# Side-chain substitutions in a minibinder against a copper chaperone

The target was a copper chaperone from Xanthomonadales, or possibly one domain of it.

Target sequence: MEYQIDLAGAKPDLGAAQQTLHAIDPAALMAVDFSGRQLRVATVLSAEDLRATLRRAGLEVRDSDLQRLPSTCCGGCGG

Starting minibinder: SLGWTPVNPLPPEHEEAFERALRRALRLVRGGGSLDRVAVRIIRRYIPNVSEVERRRHIHLLRMHIRLILEAQ

Structure prediction before any mutation:
């Protein structure tokens, strides 16, 4: 599953968030855009479990700030 | 440019294989292949001798790259 999170100008410790997420899902990846405003997370966790995990790392993500990205891509993607 | 930076990038030892994997997978997805199925098949073919955790990380990274490339088109 892949998620996009709107950080809305917050400046969380993404290294700490990555470490907390890695303890539960060692294969998870996080990437941040150049502006620092959007975060993408690839993980096996559900949206609810991801939000709870990030909250433990000090990053509060409201449901409205988190979007699950479609598994099929746009354009020439199958799906 | 993708405009995104991994928080914890993968070690470099598979970078050349990953770039070949990315080019092949992108062509297959543009040709109508499923992103999820293509990413799994291509990582298994191009980066075969890694742990299950490392394989999943490369699959996630490949899917993320393809999605970002297609969004930039």

All structures and binding outcomes below were predicted by a computer model, and none was measured.

1. On this prediction, P6->I would make binding much stronger. Position 6 lies in the binder's first strand, and both side chains only grazed target M30 and A31. Farther away, binder R57 and R63 gained hydrogen bonds to the backbone of target A28 and S71, respectively. The local contacts did not explain so large a gain. One possibility is that isoleucine, which favors strands and has the backbone NH that proline lacks, steadied the binder strand lying along the target. This candidate became the parent.

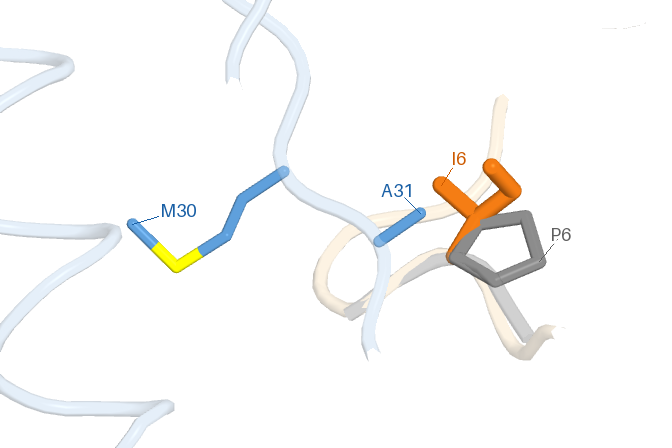
P6->I beside target M30 and A31, with the old side chain in gray, the new one in orange and target residues in blue. Throughout, dashed lines are the polar contacts of just the one model drawn; the text counts only contacts that most of the models share.

2. Carrying R67->Y, the modelled complex appeared far less stable than the parent's. In the binder's third helix, R67 had formed a salt bridge with target E2, rested against E2 and L69, and hydrogen-bonded to the backbone of P70. Tyrosine kept the L69 and P70 contacts but lost E2, while binder R57 and M64 slipped off target L29. Losing the charge pair probably outweighed any relief from removing a positive charge near target R40. The parent was kept.

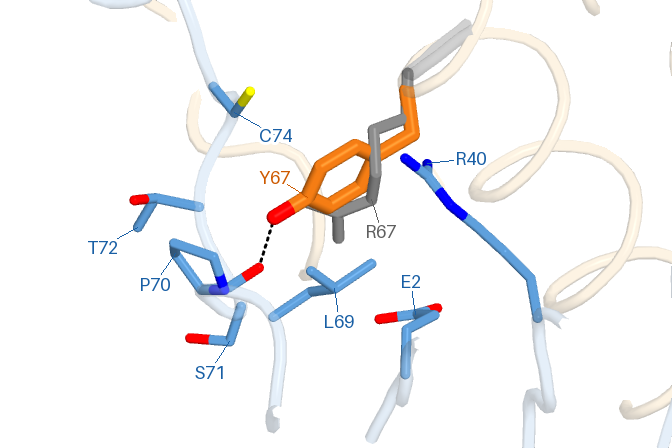
R67->Y among target E2, R40, L69 and P70.

3. Predicted binding under G3->I + R67->K was severely impaired. In the binder's N-terminal loop, isoleucine retained glycine's backbone hydrogen bond with target F34. Lysine preserved the salt bridge to target E2 and the bond to P70, but no longer lay against L69. Either the loss of glycine's flexibility or the loss of arginine's broad, flat tip could have been costly, and the pair could not separate them. Neither was carried forward.

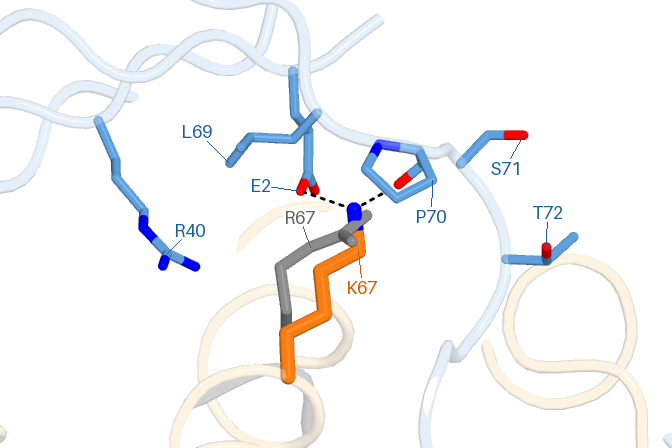
R67->K near target E2, L69 and P70.

4. The candidate with R57->P fell far short of the parent in predicted binding. From the third helix, R57 had touched target A27 and L29 and hydrogen-bonded to the backbone of A28. Proline reached only A27, and binder V53 lost its hold on target P26 and A27. Because proline cannot donate a helical hydrogen bond, it likely distorted this stretch and shifted its neighbors. The parent remained unchanged.

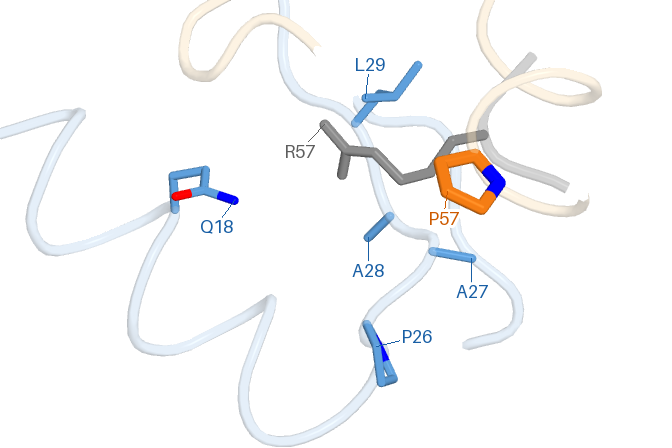
R57->P facing target P26, A27, A28 and L29.

5. On this prediction, L61->V would make binding about the same. Like leucine, the smaller valine sat against target L29 from the third helix. Binder I6 and M64 picked up contacts with target L29 and A31, respectively, while R57 and M64 gave up some others. The hydrophobic cluster around target L29 seemed able to absorb a slightly shorter side chain. With no clear gain, the parent kept L61.

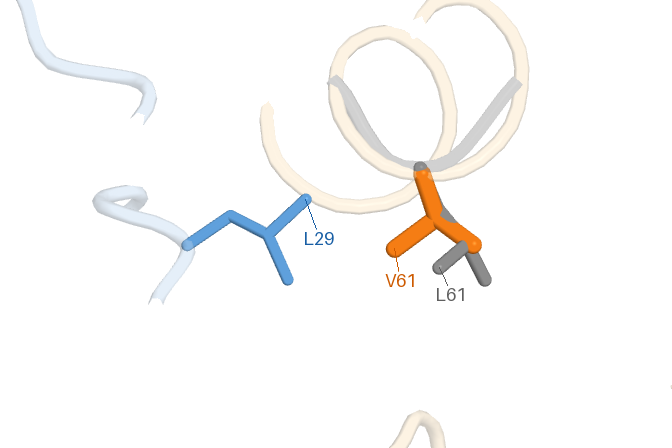
L61->V next to target L29.

6. With L61->F + R63->K, the computed complex looked about as stable as the parent's. Phenylalanine took over leucine's contact with target L29. On the same helix, lysine maintained the salt bridge from position 63 to target E2 but dropped the hydrogen bond to the S71 backbone. Unless the two effects cancelled, position 61 had room for a larger hydrophobic group and the S71 bond was dispensable. The pair was not adopted.

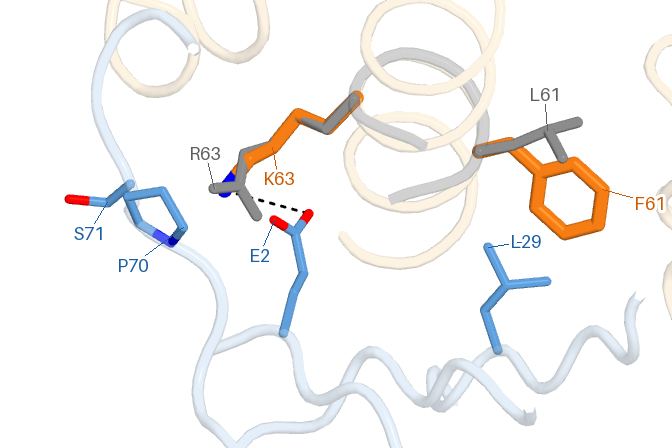
L61->F + R63->K with target E2, L29, P70 and S71.

7. Binding under L61->S + R67->H was predicted to be impaired. The small, polar serine hardly reached target L29. Histidine still bonded to the backbone of target P70, but it lost L69 and replaced the salt bridge to E2 with a hydrogen bond. Both a thinner hydrophobic contact and a missing charge pair were plausible causes, although neither was isolated here. The parent stayed in place.

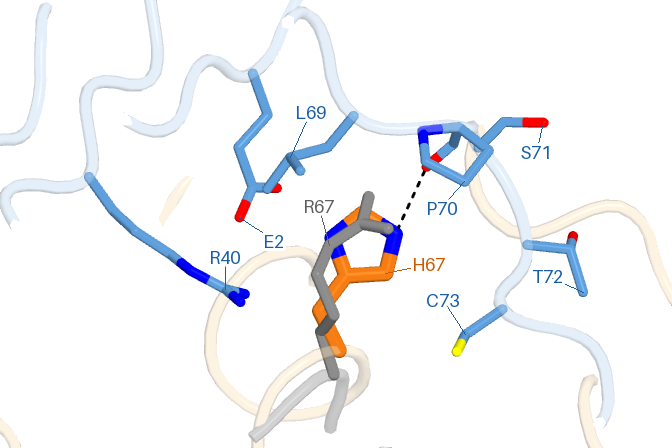
R67->H near target E2, L69 and P70.

8. The binder bearing G3->E + E71->R was predicted to perform far worse than the parent. The backbone bond from position 3 to target F34 survived. Near the end of the third helix, E71 had formed a salt bridge with target R40, and arginine now set one positive charge beside another. That repulsion offered a ready explanation, but the loss of glycine may also have contributed. Both substitutions were discarded.

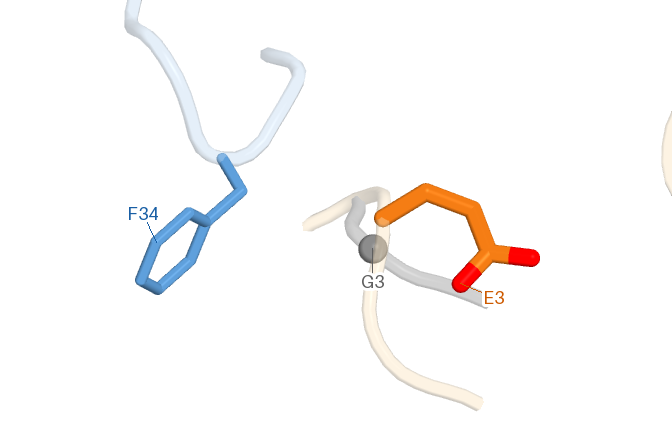
G3->E beside target F34.

9. According to the model, M64->A would weaken binding. Methionine had extended from the third helix across target L29, R40, V41 and A42, whereas alanine only brushed E2 and L29. Binder R57 also lost contact with target L29, and R67 fitted less closely against target E2. A long, flexible, nonpolar side chain apparently filled a space that a methyl group could not. The parent retained M64.

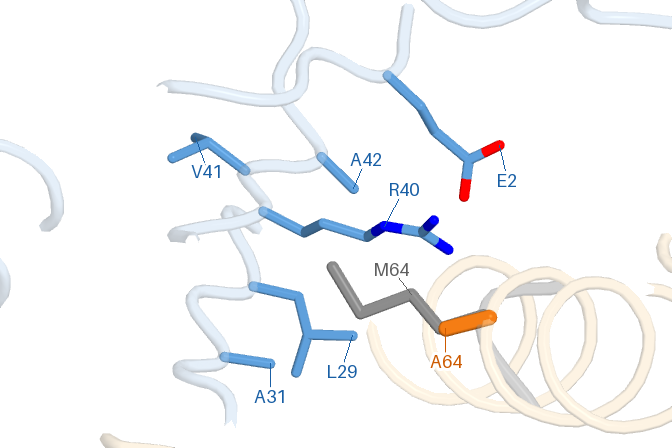
M64->A opposite target L29, R40, V41 and A42.

10. Carrying R67->H alone, the predicted complex appeared much less stable than the parent's. Histidine touched and hydrogen-bonded to target E2, but the salt bridge, the L69 contact and the P70 bond were gone. Shorter than arginine and mostly uncharged at neutral pH, it presumably could not tie these sites together. The same substitution had cost less alongside L61->S in candidate 7, where the P70 bond survived, so the size of the penalty may have depended on how the helix settled. R67 was kept.

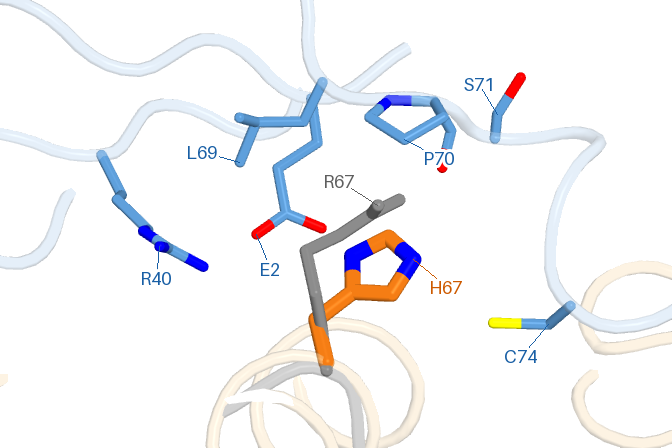
R67->H among target E2, R40, L69 and P70.

11. Predicted binding under G3->A + M64->E was heavily impaired. The model could not place this candidate reliably on the target, so no new contacts could be read. Glutamate would bring a charge to the site where methionine had covered target L29 and A42, and alanine would restrict the loop that bonded to target F34. Either could have done harm, and the parent was retained.

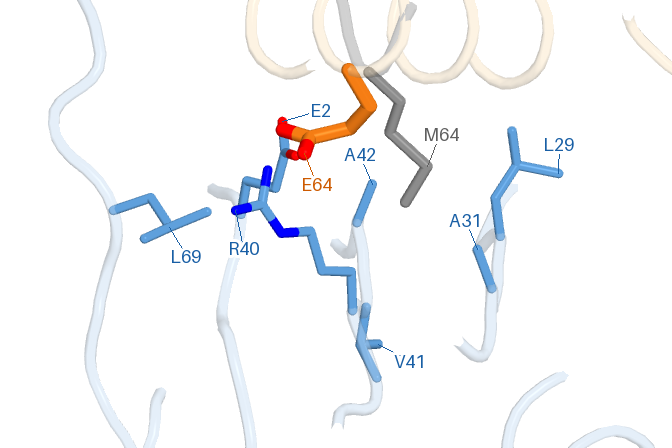
M64->E laid onto the parent's pose, near target L29, R40, V41 and A42.

12. The candidate with R57->M + H60->W lagged far behind the parent in predicted binding. Its position on the target was again too uncertain to interpret. In the parent's third helix, R57 lay against target A27 and L29, and H60 against L29 and A42. The much larger tryptophan might have crowded that patch, but this pair alone could not establish which substitution was responsible. Neither was kept.

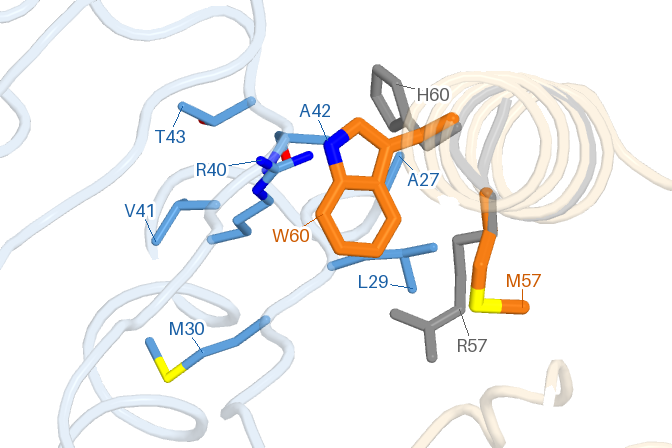
R57->M + H60->W laid onto the parent's pose, near target A27, L29 and A42.

13. On this prediction, E71->P would make binding far weaker. The salt bridge to target R40 disappeared, and proline made no lasting contact in its place. Binder R57 also let go of target L29, and R63 of target S71. Together with candidate 8, this suggested that an acidic partner for target R40 mattered, though proline may also have frayed the end of the helix. The parent kept E71.

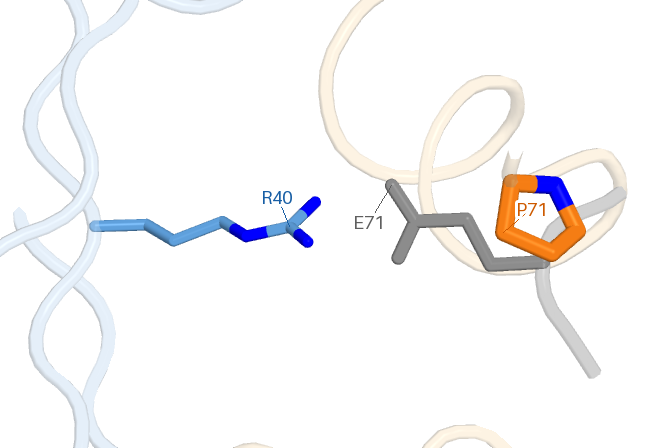
E71->P opposite target R40.

14. With V7->A, the modelled complex appeared less stable than the parent's. In the loop just after the binder's strand, valine had nestled against target L14, Q18 and M30. Alanine retained its contact and backbone hydrogen bond with M30 but no longer reached L14 or Q18 on the target's helix. The branched side chain therefore seemed to add something that backbone pairing alone could not supply. V7 was retained.

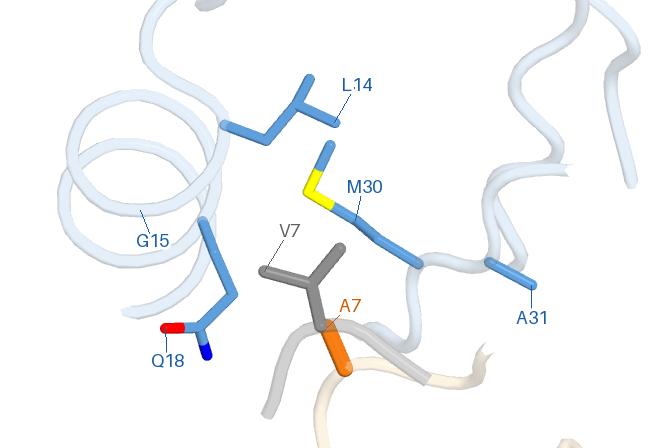
V7->A beside target L14, Q18 and M30.

15. Binding under R57->M + H60->D was predicted to be roughly preserved. Methionine covered target A27 and L29 without arginine's hydrogen bond to A28, and aspartate touched A42 but not L29. Binder V7 and N8 gained contacts along target L29, M30 and A31, while M64 lost some of its own. Since R57->M was tolerated here, tryptophan became the likelier cause of the result in candidate 12. The parent did not change.

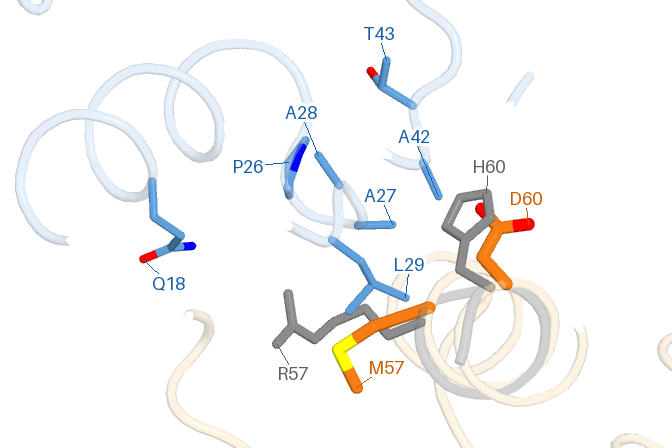
R57->M + H60->D facing target A27, A28, L29 and A42.

16. The binder bearing E54->T + R57->L outperformed the parent in predicted binding. Both positions lie in the third helix, where neither glutamate nor threonine at 54 made a persistent target contact. Leucine gave up the hydrogen bond to target A28 but stayed against A27 and L29, nonpolar residues that suit its chemistry. Binder I6 and N8 gained contact with target L29, and V7 with A31, while M64 lost V41 and A42. A snugger hydrophobic cluster was a reasonable inference, but neither substitution was tested alone, so the credit belonged to the pair. This candidate became the parent.

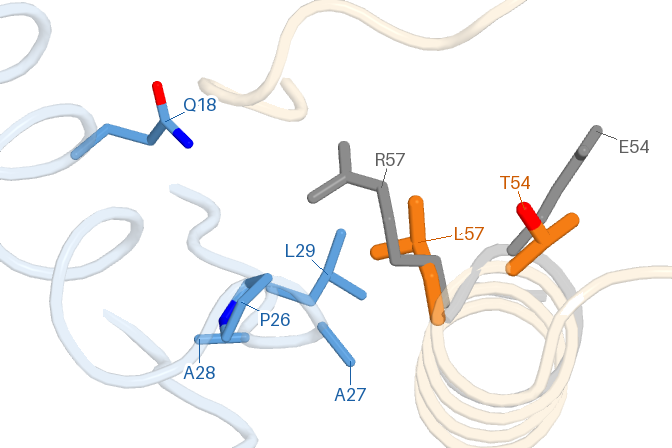
E54->T + R57->L, with target P26, A27, A28 and L29.

17. On this prediction, G3->T + D36->Q would make binding much weaker than the new parent's. Threonine maintained the backbone bond with target F34. In the binder's second helix, D36 had only skimmed target S71 and T72, and glutamine made no stable contact. Such small differences did not explain the drop, which may have arisen from the binder's own conformation. The pair was set aside.

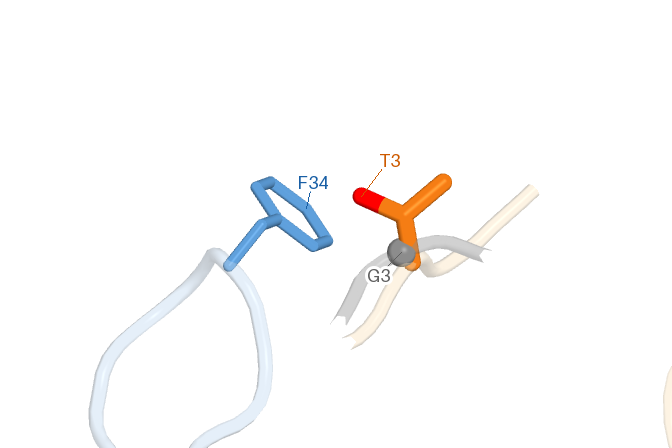
G3->T beside target F34.

18. Carrying G3->L, the computed complex appeared less stable than the parent's. The backbone bond with target F34 persisted and leucine added no contact, so the contacts again gave no explanation. This substitution did show that replacing G3 was costly on its own. Glycine may permit a backbone shape that other residues adopt poorly, which would also fit candidates 3, 8, 11 and 17. The parent was kept.

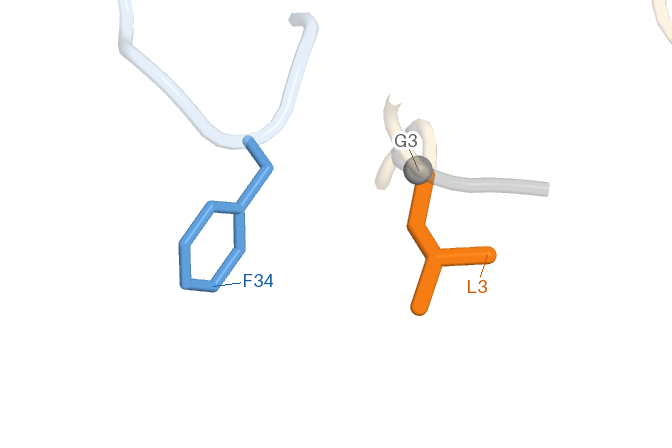
G3->L beside target F34.

The best design overall was candidate 16, carrying P6->I + E54->T + R57->L. It had a confidently modelled interface and was predicted to bind far better than the starting minibinder.

Final sequence: SLGWTIVNPLPPEHEEAFERALRRALRLVRGGGSLDRVAVRIIRRYIPNVSEVTRRLHIHLLRMHIRLILEAQ

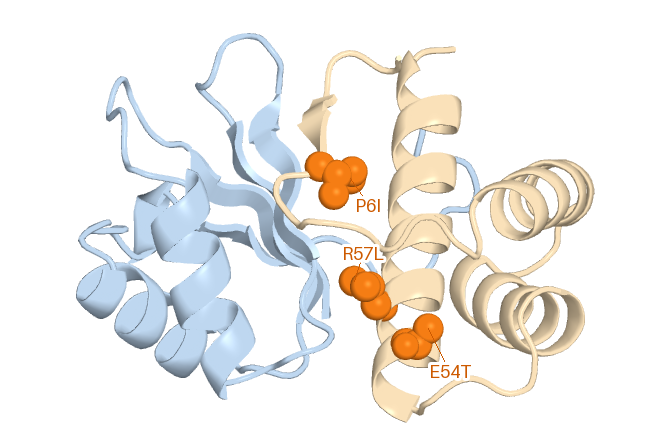
The whole final complex, with the target in pale blue, the binder in pale orange and the side chains that differ from the start as orange spheres.

Against this target, the predictions favored a binder that paired its N-terminal segment with the backbone of target M30, V32 and F34. That segment did best with glycine at 3, isoleucine rather than proline at 6, and valine at 7 to reach the target's helix. Binder W4 covered a broad patch spanning target A31 to D33 and Q38 to R40, although it was never varied.

Along the third helix, the predictions favored nonpolar side chains around target A27 and L29: leucine at 57 (together with T54), a hydrophobic residue of adaptable size at 61, and methionine's reach at 64. Beyond that cluster they favored matched charges, with R67 engaging target E2, L69 and P70, and E71 pairing with target R40. The changes to avoid were replacing G3 or R67, shrinking V7 or M64 to alanine, and putting proline at 57 or 71. Tryptophan at 60, glutamate at 64 and arginine at 71 also looked unfavorable, though each was seen only alongside another substitution.